Student: One lysine on this target, a 2'-5' RNA ligase family protein from Lachnospiraceae, forms salt bridges with two acidic side chains of the starting nanobody.

The target sequence is MYLISIYFDEATNKRIQRYINLVAEKTGNTFMTDGHVPPHITISAFETREEANVKKVLQERFSTLQKGELMWCSVGTFFPYVLYLTPVLNEYVHKLSREIYECLFEMGGIEISKFYRPFQWLPHTTIGKKLSQDEMRIAFEILQENFSVFQGTVTHIGLARPNPHRDLMCVELKDSESIL

The starting nanobody is QVQLVESGGGLVQTGGSLRLSCAASGRTSDIYAMGWFRQAPGKEREFVSSINVIEGDTFYANSVKGRFTISRDNAKNTVYLQMNSLKAEDTAVYYCAALENMLSRTDEVEGYSYWGQGTQVTVSS

Backbone model:
């Protein structure tokens, strides 16, 4: 499996990492804090036999994409063991999802996960994984006490493989156009 | 539209090991997670382990954690359950299952749409 993910500026990463650390501290579950994966949103998942060609095409496409803003508005879960922050699906991130999907689709021979198709994609930023039933209850209590809505900046896009996590590329996005 | 074929069941002594396999075919791109469940005589089918096909995240029932390992071969669309340190209470029919809905719980029978026929595991003292 290959994953395309977006990443954030330092201030946004620190805010999200604070929630990751708070969940780990209060539950005693260190799975997320032992990992080396930065805060992210995965925008596509796919299989290919043509890794080198896909990397070449994605390197060019990534260099044309722009930075943008997101807001994280709630806490969600994939039961029974995943806790995440929910970003608002705005025009910016929907456009990223659509552009990446179309790029992969046009290459041909790419098996794109249906869970990352435009309009079927549920964007999320994971802050807890492999939580037990008791740990999940503790995590929700702590987030009820501490979570508030925040905004952040998308600055990078990358290609990786999971388990173990291995980055194949990471590209800084273009600055948004100035309103002069 | 997904077919699951299990193999690897059998008779083993307490403390022994066994490896189950489940090959998936058909519309495998629709699968979000695969799991192992088991049913002992006179008992309900219970969760054993699951693995998602996106990031390979694994989850285990408390009764098997540390003894059983689930893994997946994406190239073969095959999921494995390595069972170590087997106990008499592990005796059951083991079922492979596939789940299509990312929002469904991966530890419940009701979330799984496709099932294998089952393979018997018997642990003798």
């Amino acid at each position: 499996m290959y994953l395309i993910s977006i990443y954030f500026d330092e201030a946004t990463n620190k805010r999200i990492q604070r929630y990751i650390n708070l969940v780990a501290e209060k539950t005693g579950n260190t799975f997320m804090t032992d990992g080396h994966v930065p805060p992210h949103i995965t925008i596509s998942a796919f299989e290919t036999r043509e890794e080198a060609n896909v990397k070449k095409v994605l390197q060019e496409r990534f260099s044309t994409l722009q930075k943008g803003e997101l807001m994280w508005c709630s806490v969600g879960t994939f039961f029974p063991y995943v806790l995440y922050l929910t970003p608002v699906l705005n025009e910016y991130v929907h456009k990223l999802s659509r552009e990446i999907y179309e790029c992969l689709f046009e290459m041909g021979g790419i098996e794109i996960s249906k869970f990352y198709r435009p309009f079927q994609w549920l964007p999320h930023t994971t802050i807890g994984k492999k939580l037990s039933q008791d740990e999940m209850r503790i995590a929700f209590e702590i987030l009820q006490e501490n979570f508030s809505v925040f905004q952040g900046t998308v600055t990078h896009i990358g290609l990786a493989r999971p388990n173990p996590h291995r980055d194949l590329m990471c590209v800084e996005l273009k600055d948004s156009e100035s309103i002069l | 539209q997904v077919q699951l074929v299990e193999s690897g069941g059998g008779l083993v002594q307490t403390g022994g090991s066994l490896r189950l396999s489940c090959a998936a075919s058909g519309r495998t791109s629709d699968i979000y997670a695969m799991g192992w469940f088991r049913q002992a005589p006179g008992k309900e089918r219970e969760f054993v382990s699951s693995i998602n096909v996106i990031e390979g995240d694994t989850f285990y029932a408390n009764s098997v954690k540390g003894r059983f390992t689930i893994s997946r071969d994406n190239a073969k669309n095959t999921v494995y359950l390595q069972m170590n340190s087997l106990k008499a209470e592990d005796t059951a029919v083991y079922y492979c299952a596939a789940l299509e809905n990312m929002l469904s719980r991966t530890d419940e029978v009701e979330g799984y749409s496709y099932w294998g026929q089952g393979t018997q595991v018997t642990v003798s003292s």

Tutor: That is the target's Lys129, numbering each chain sequentially rather than by an antibody scheme. Every structure and effect here is predicted, and none is measured. Each variant is compared with the template, the best design so far.

Student: The binder's Val53, in CDR2, only grazes the target's Met1. True or false: V53Y changes binding very little.

Tutor: False; predicted binding deteriorates. Tyr53 gains no real contact, and the binder's Glu55 loses its packing on the target's Leu3 and Pro162. The larger ring may displace the loop.

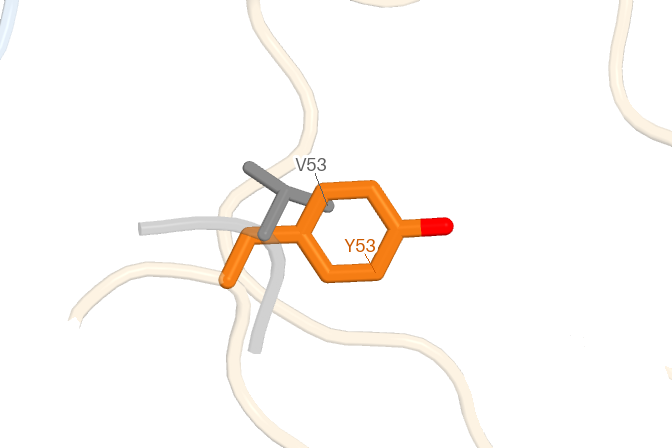
V53Y, with no target residue near enough to draw; close-ups show old side chains in gray, new ones in orange and target residues in blue. These views use one predicted model apiece and draw its polar contacts as dashes; a bond that most other predictions lack is treated as absent in the text.

Student: The binder's Asp57 packs against Lys129 and forms a salt bridge with it. What does D57F do to complex formation?

Tutor: It is predicted to be strongly disfavoured, with no reliable pose. Phenylalanine cannot balance the lysine's charge, which probably explains the loss.

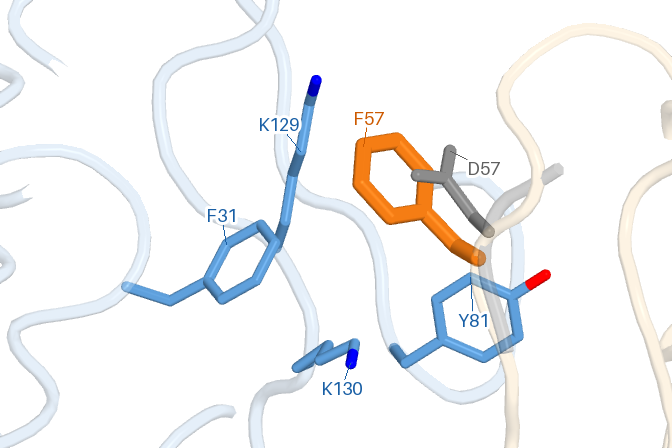
D57F beside the target's Phe31, Tyr81, Lys129 and Lys130.

Student: In CDR1, Ser29 brushes the target's Lys114; in CDR3, Asp107 rests on its Pro80. Is binding worse or better with S29E and D107G?

Tutor: Worse, as modelled. Glu29 gains a backbone hydrogen bond with Lys114 and a salt bridge with the target's Arg117. But the binder's Arg27 now lies near that same positive charge, and its Gly107 and Arg105 both lose Pro80. Either substitution could be responsible.

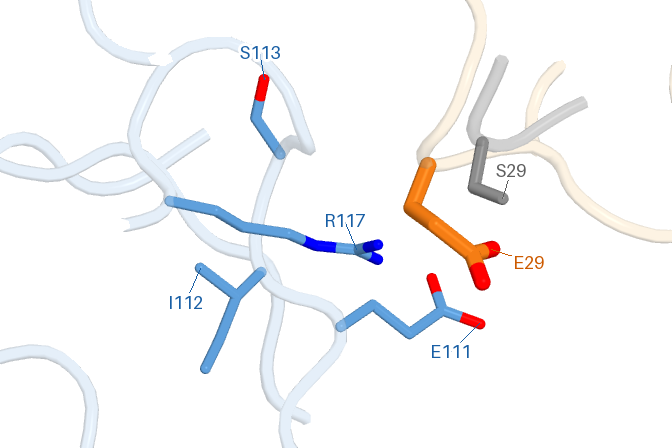
S29E near the target's Glu111, Ile112, Ser113 and Arg117.

Student: The binder's Thr58 skims the target's Lys130, Leu103 lies against Phe78, and Asp107 against Pro80. Do T58Y, L103M and D107N together bind more tightly or more loosely?

Tutor: Neither; predicted binding is similar. Tyr58 packs on Lys130 and makes a backbone hydrogen bond to it, while Met103 and Asn107 keep the old partners. Packing lost elsewhere, on the target's Pro80 and Pro162, may offset the gain.

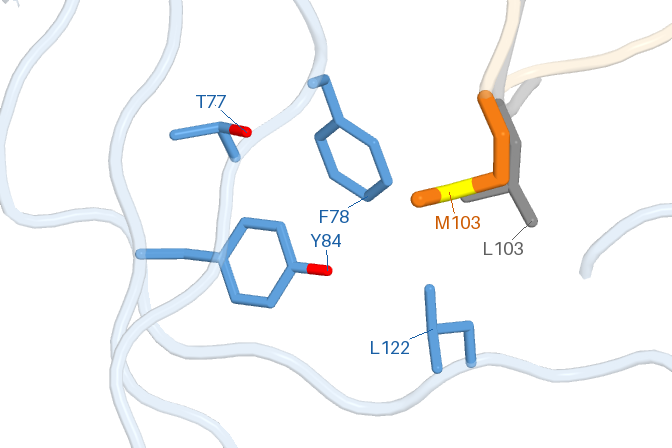
L103M among the target's Thr77, Phe78, Tyr84 and Leu122.

Student: The binder's Ile54 packs against the target's Tyr116. Does I54N leave binding intact?

Tutor: No, it severely impairs predicted binding, and no convincing pose emerges. A polar amide probably sits poorly in this largely hydrophobic spot.

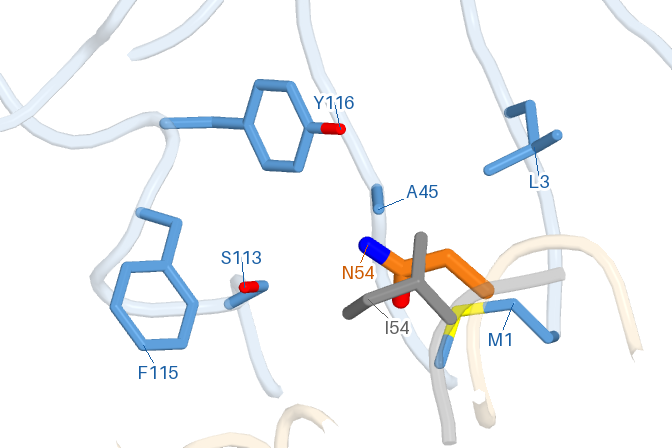
I54N amid the target's Leu3, Ala45, Phe115 and Tyr116.

Student: Back at the binder's Ser29, with its faint touch on Lys114, does S29F reduce affinity?

Tutor: No, computed affinity stays about level. The ring reaches the target's Met1, Glu47, Glu111, Ile112 and Ser113, but the binder's Ile54 comes away from Tyr116, so this may simply be a trade.

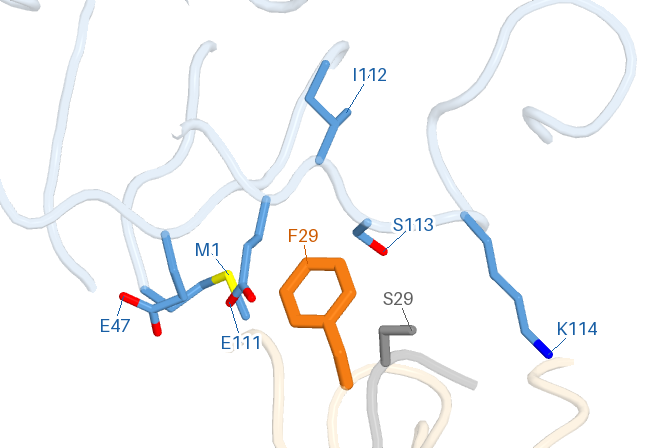
S29F beside the target's Met1, Glu47, Glu111, Ile112 and Ser113.

Student: Ser29 brushes Lys114, the backbone of Gly56 hydrogen-bonds to the target's Asn163, and Leu103 contacts Phe78. True or false: S29T, G56E and L103F together change binding very little.

Tutor: False; predicted binding improves, and this becomes the template. Thr29 packs on Glu111, Glu56 both packs on and hydrogen-bonds to Asn163, and Phe103 spans the target's Phe78 and Leu122. An aromatic ring plausibly suits that hydrophobic patch, but the credit cannot be divided.

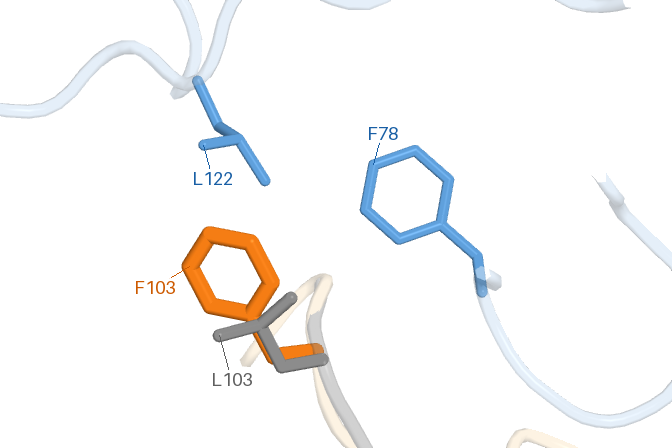
L103F with the target's Phe78 and Leu122.

Student: Glu100, in CDR3, hardly reaches the target's Phe115. How does E100V affect complex formation?

Tutor: It is predicted to be favoured, so Val100 joins the template. Its backbone hydrogen-bonds to Lys114, and the binder's Thr29 adds a backbone bond to that lysine and packing on Ile112. This comes despite the binder's Asp30 losing its salt bridge with Lys114, and Glu55 its packing on Leu3 and Pro162. Removing a charge beside an aromatic ring may let the loops settle closer.

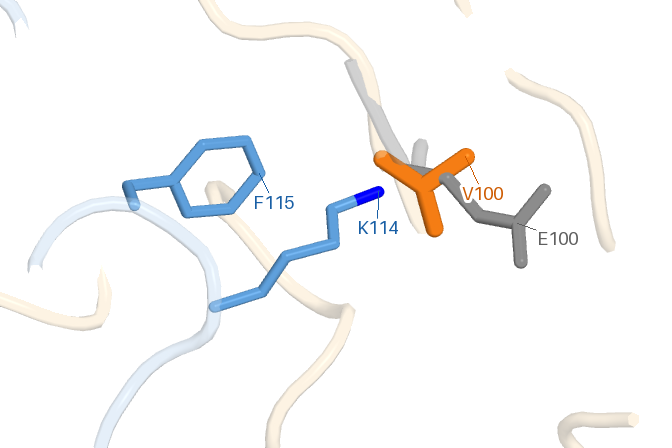
E100V next to the target's Lys114 and Phe115.

Student: The binder's Thr106 only skirts the target's Phe79, Pro80 and Tyr81. Is binding worse or better with T106I?

Tutor: Neither, according to the prediction. Ile106 packs on Tyr81, but this apparently adds little.

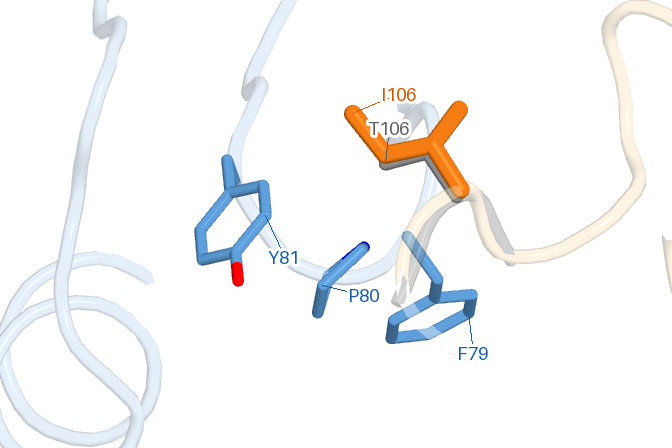
T106I near the target's Phe79, Pro80 and Tyr81.

Student: The binder's Tyr32 lies on Phe115, Glu56 contacts Pro162 and Asn163, and Thr106 skirts Phe79 to Tyr81. Is the variant with Y32M, E56M and T106S tighter or looser?

Tutor: It is expected to bind about as well. Met32 retains Phe115, Met56 keeps its packing and backbone bond with Asn163, and Ser106 remains marginal. The framework's Arg72 loses a salt bridge with the target's Glu47. Methionine seems an adequate stand-in at both sites, at least in this combination.

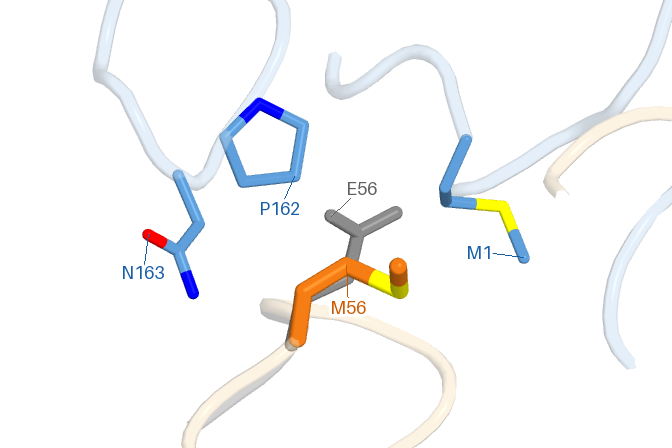
E56M beside the target's Met1, Pro162 and Asn163.

Student: The binder's Asp30 rests on Lys114, and Ile54 on the target's Ala45 and Tyr116. Do D30R and I54M leave binding intact?

Tutor: No, predicted binding suffers badly, with no dependable pose. Arginine could repel Lys114, and methionine may fit less well than branched isoleucine; the two effects cannot be separated.

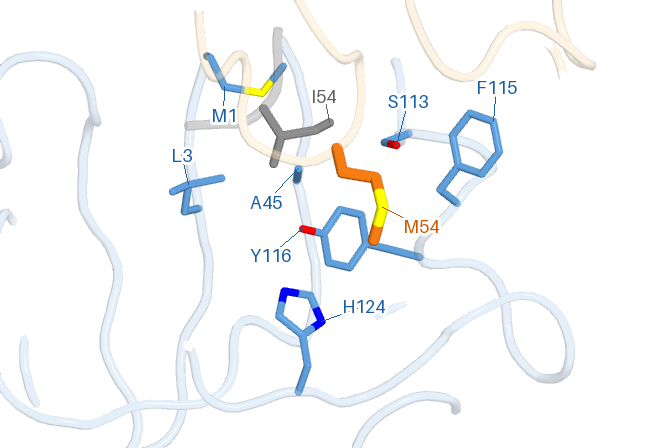
I54M amid the target's Leu3, Ala45, Phe115 and Tyr116.

Student: The binder's Glu55 forms a salt bridge with Lys129, and Phe59 packs on Tyr81 and Lys130. Do E55D and F59Y reduce affinity?

Tutor: No, they raise predicted affinity, and both enter the template. Asp55 and Tyr59 keep those contacts. The binder's Glu56 gains a hydrogen bond to the backbone of Met1, and Asp57 shifts its packing from Lys129 to Lys130. A shorter acid may seat CDR2 better, though the new hydroxyl could also matter.

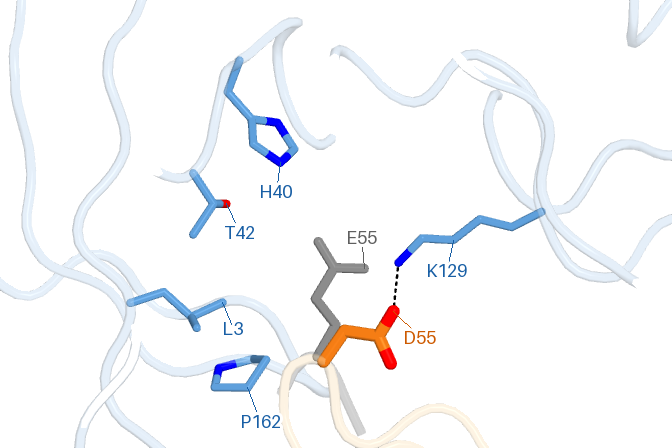
E55D near the target's Leu3, His40, Thr42, Lys129 and Pro162.

Student: The binder's Thr106 still only skirts Phe79 to Tyr81. True or false: T106W changes binding very little.

Tutor: True, in the model. Trp106 packs on the target's Phe78, Pro80, Tyr81 and Val82 and makes a backbone hydrogen bond with Phe79. The contacts do not explain why this brings no gain.

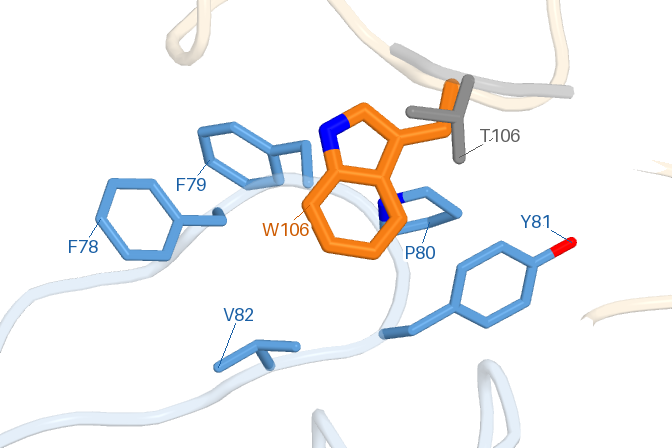
T106W along the target's Phe78 to Val82.

Student: The binder's Asp30 touches Lys114, and Tyr59 touches Tyr81 and Lys130. What do D30A and Y59F do to complex formation?

Tutor: It is predicted to be heavily disfavoured. Ala30 still touches Lys114, while Phe59 trades Lys130 for Pro80. The binder's Glu56 loses Met1 and Pro162, and its Asn74 stops packing on Glu47. Earlier templates tolerated Phe59, which casts suspicion on the missing acid without proving it responsible.

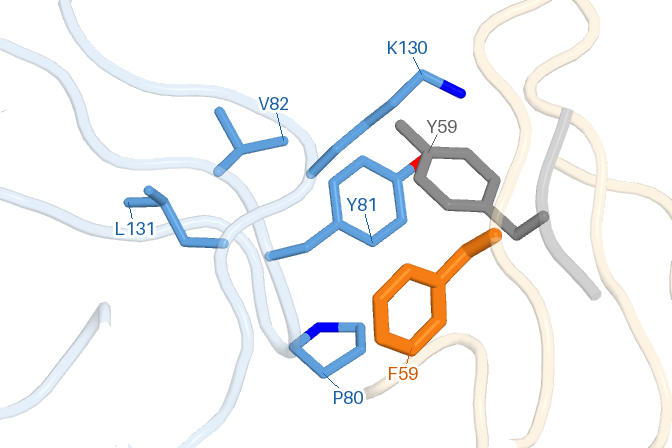
Y59F beside the target's Pro80, Tyr81, Val82 and Lys130.

Student: The binder's Asp57 pairs with Lys129 and packs on Lys130, while Ser104 grazes Phe79. Is binding worse or better with D57E and S104A?

Tutor: Neither; it is computed to be much the same. Glu57 moves the salt bridge to Lys130 and packs on the target's Phe31, while Ala104 stays peripheral. The binder's Glu56 also nears the like-charged Glu47. Either lysine seems able to partner an acid at 57.

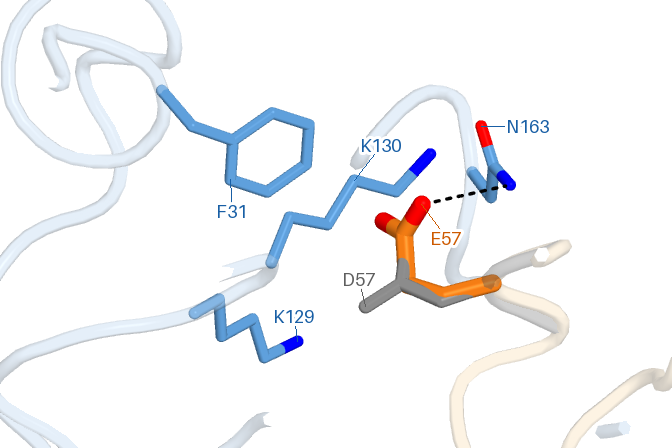
D57E near the target's Phe31, Lys129, Lys130 and Asn163.

Student: The binder's Tyr32 lies on Phe115, Val53 grazes Met1, and Glu56 contacts Met1, Pro162 and Asn163. Do Y32R, V53K and E56S make binding tighter or looser?

Tutor: Much looser, the model predicts. Arg32 retains Phe115 and Lys53 packs on Met1, but Ser56 keeps only the backbone bond to Asn163. The framework's Arg72 loses its salt bridge with Glu47, and Asn74 its packing there. Adding two positive charges and removing an acid probably suits this lysine-rich site poorly.

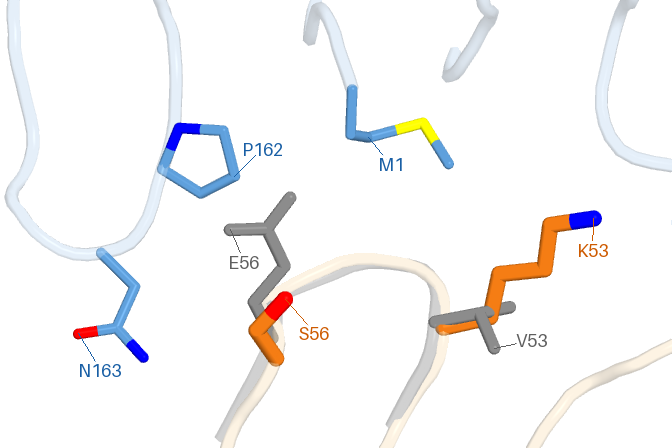
E56S and V53K with the target's Met1, Pro162 and Asn163.

Student: The binder's Thr29 packs on Glu111 and Ile112 and shares a backbone bond with Lys114; Asp55 pairs with Lys129. Do T29S and D55T leave binding intact?

Tutor: No, predicted binding falls sharply, leaving no trustworthy pose. The starting design managed with Ser29, so losing the charge at 55 is the likelier cause, although neither substitution appears alone.

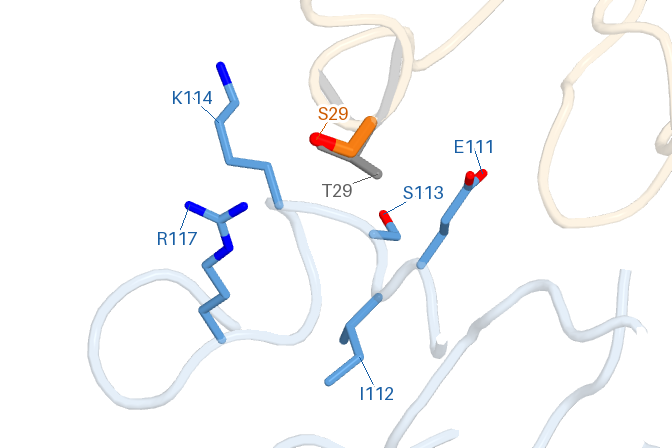
T29S, laid onto the template's pose, near the target's Glu111, Ile112, Ser113, Lys114 and Arg117.

Student: Which design is best overall?

Tutor: The template carrying S29T, E55D, G56E, F59Y, E100V and L103F. It is predicted to bind far better than the start, with a confidently modelled interface.

Its sequence is QVQLVESGGGLVQTGGSLRLSCAASGRTTDIYAMGWFRQAPGKEREFVSSINVIDEDTYYANSVKGRFTISRDNAKNTVYLQMNSLKAEDTAVYYCAALVNMFSRTDEVEGYSYWGQGTQVTVSS

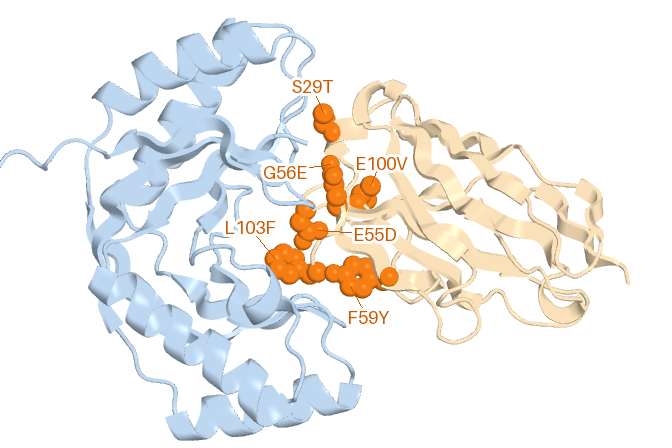
The final complex, with the target pale blue, the binder pale orange and side chains that differ from the start as orange spheres.

Student: So what does this target want from a binder?

Tutor: The predictions favour an acidic CDR2, with acids at 55 and 57 facing the target's Lys129 and Lys130, and probably another at CDR1 position 30 beside Lys114. They favour hydrophobic contacts from the binder's Ile54 to Ala45 and Tyr116, Tyr59 to Tyr81, Tyr32 and Met102 to Phe115, and Phe103 to Phe78 and Leu122. Valine is preferred to glutamate at 100, where it joins Thr29 in backbone bonding to Lys114.

Extra bulk at binder positions 29 and 106 adds contacts without predicted benefit. The models argue against tyrosine at 53, a polar amide at 54 and removing the CDR2 acids that face the lysines, and, less certainly, against adding positive charge to CDR1 or CDR2.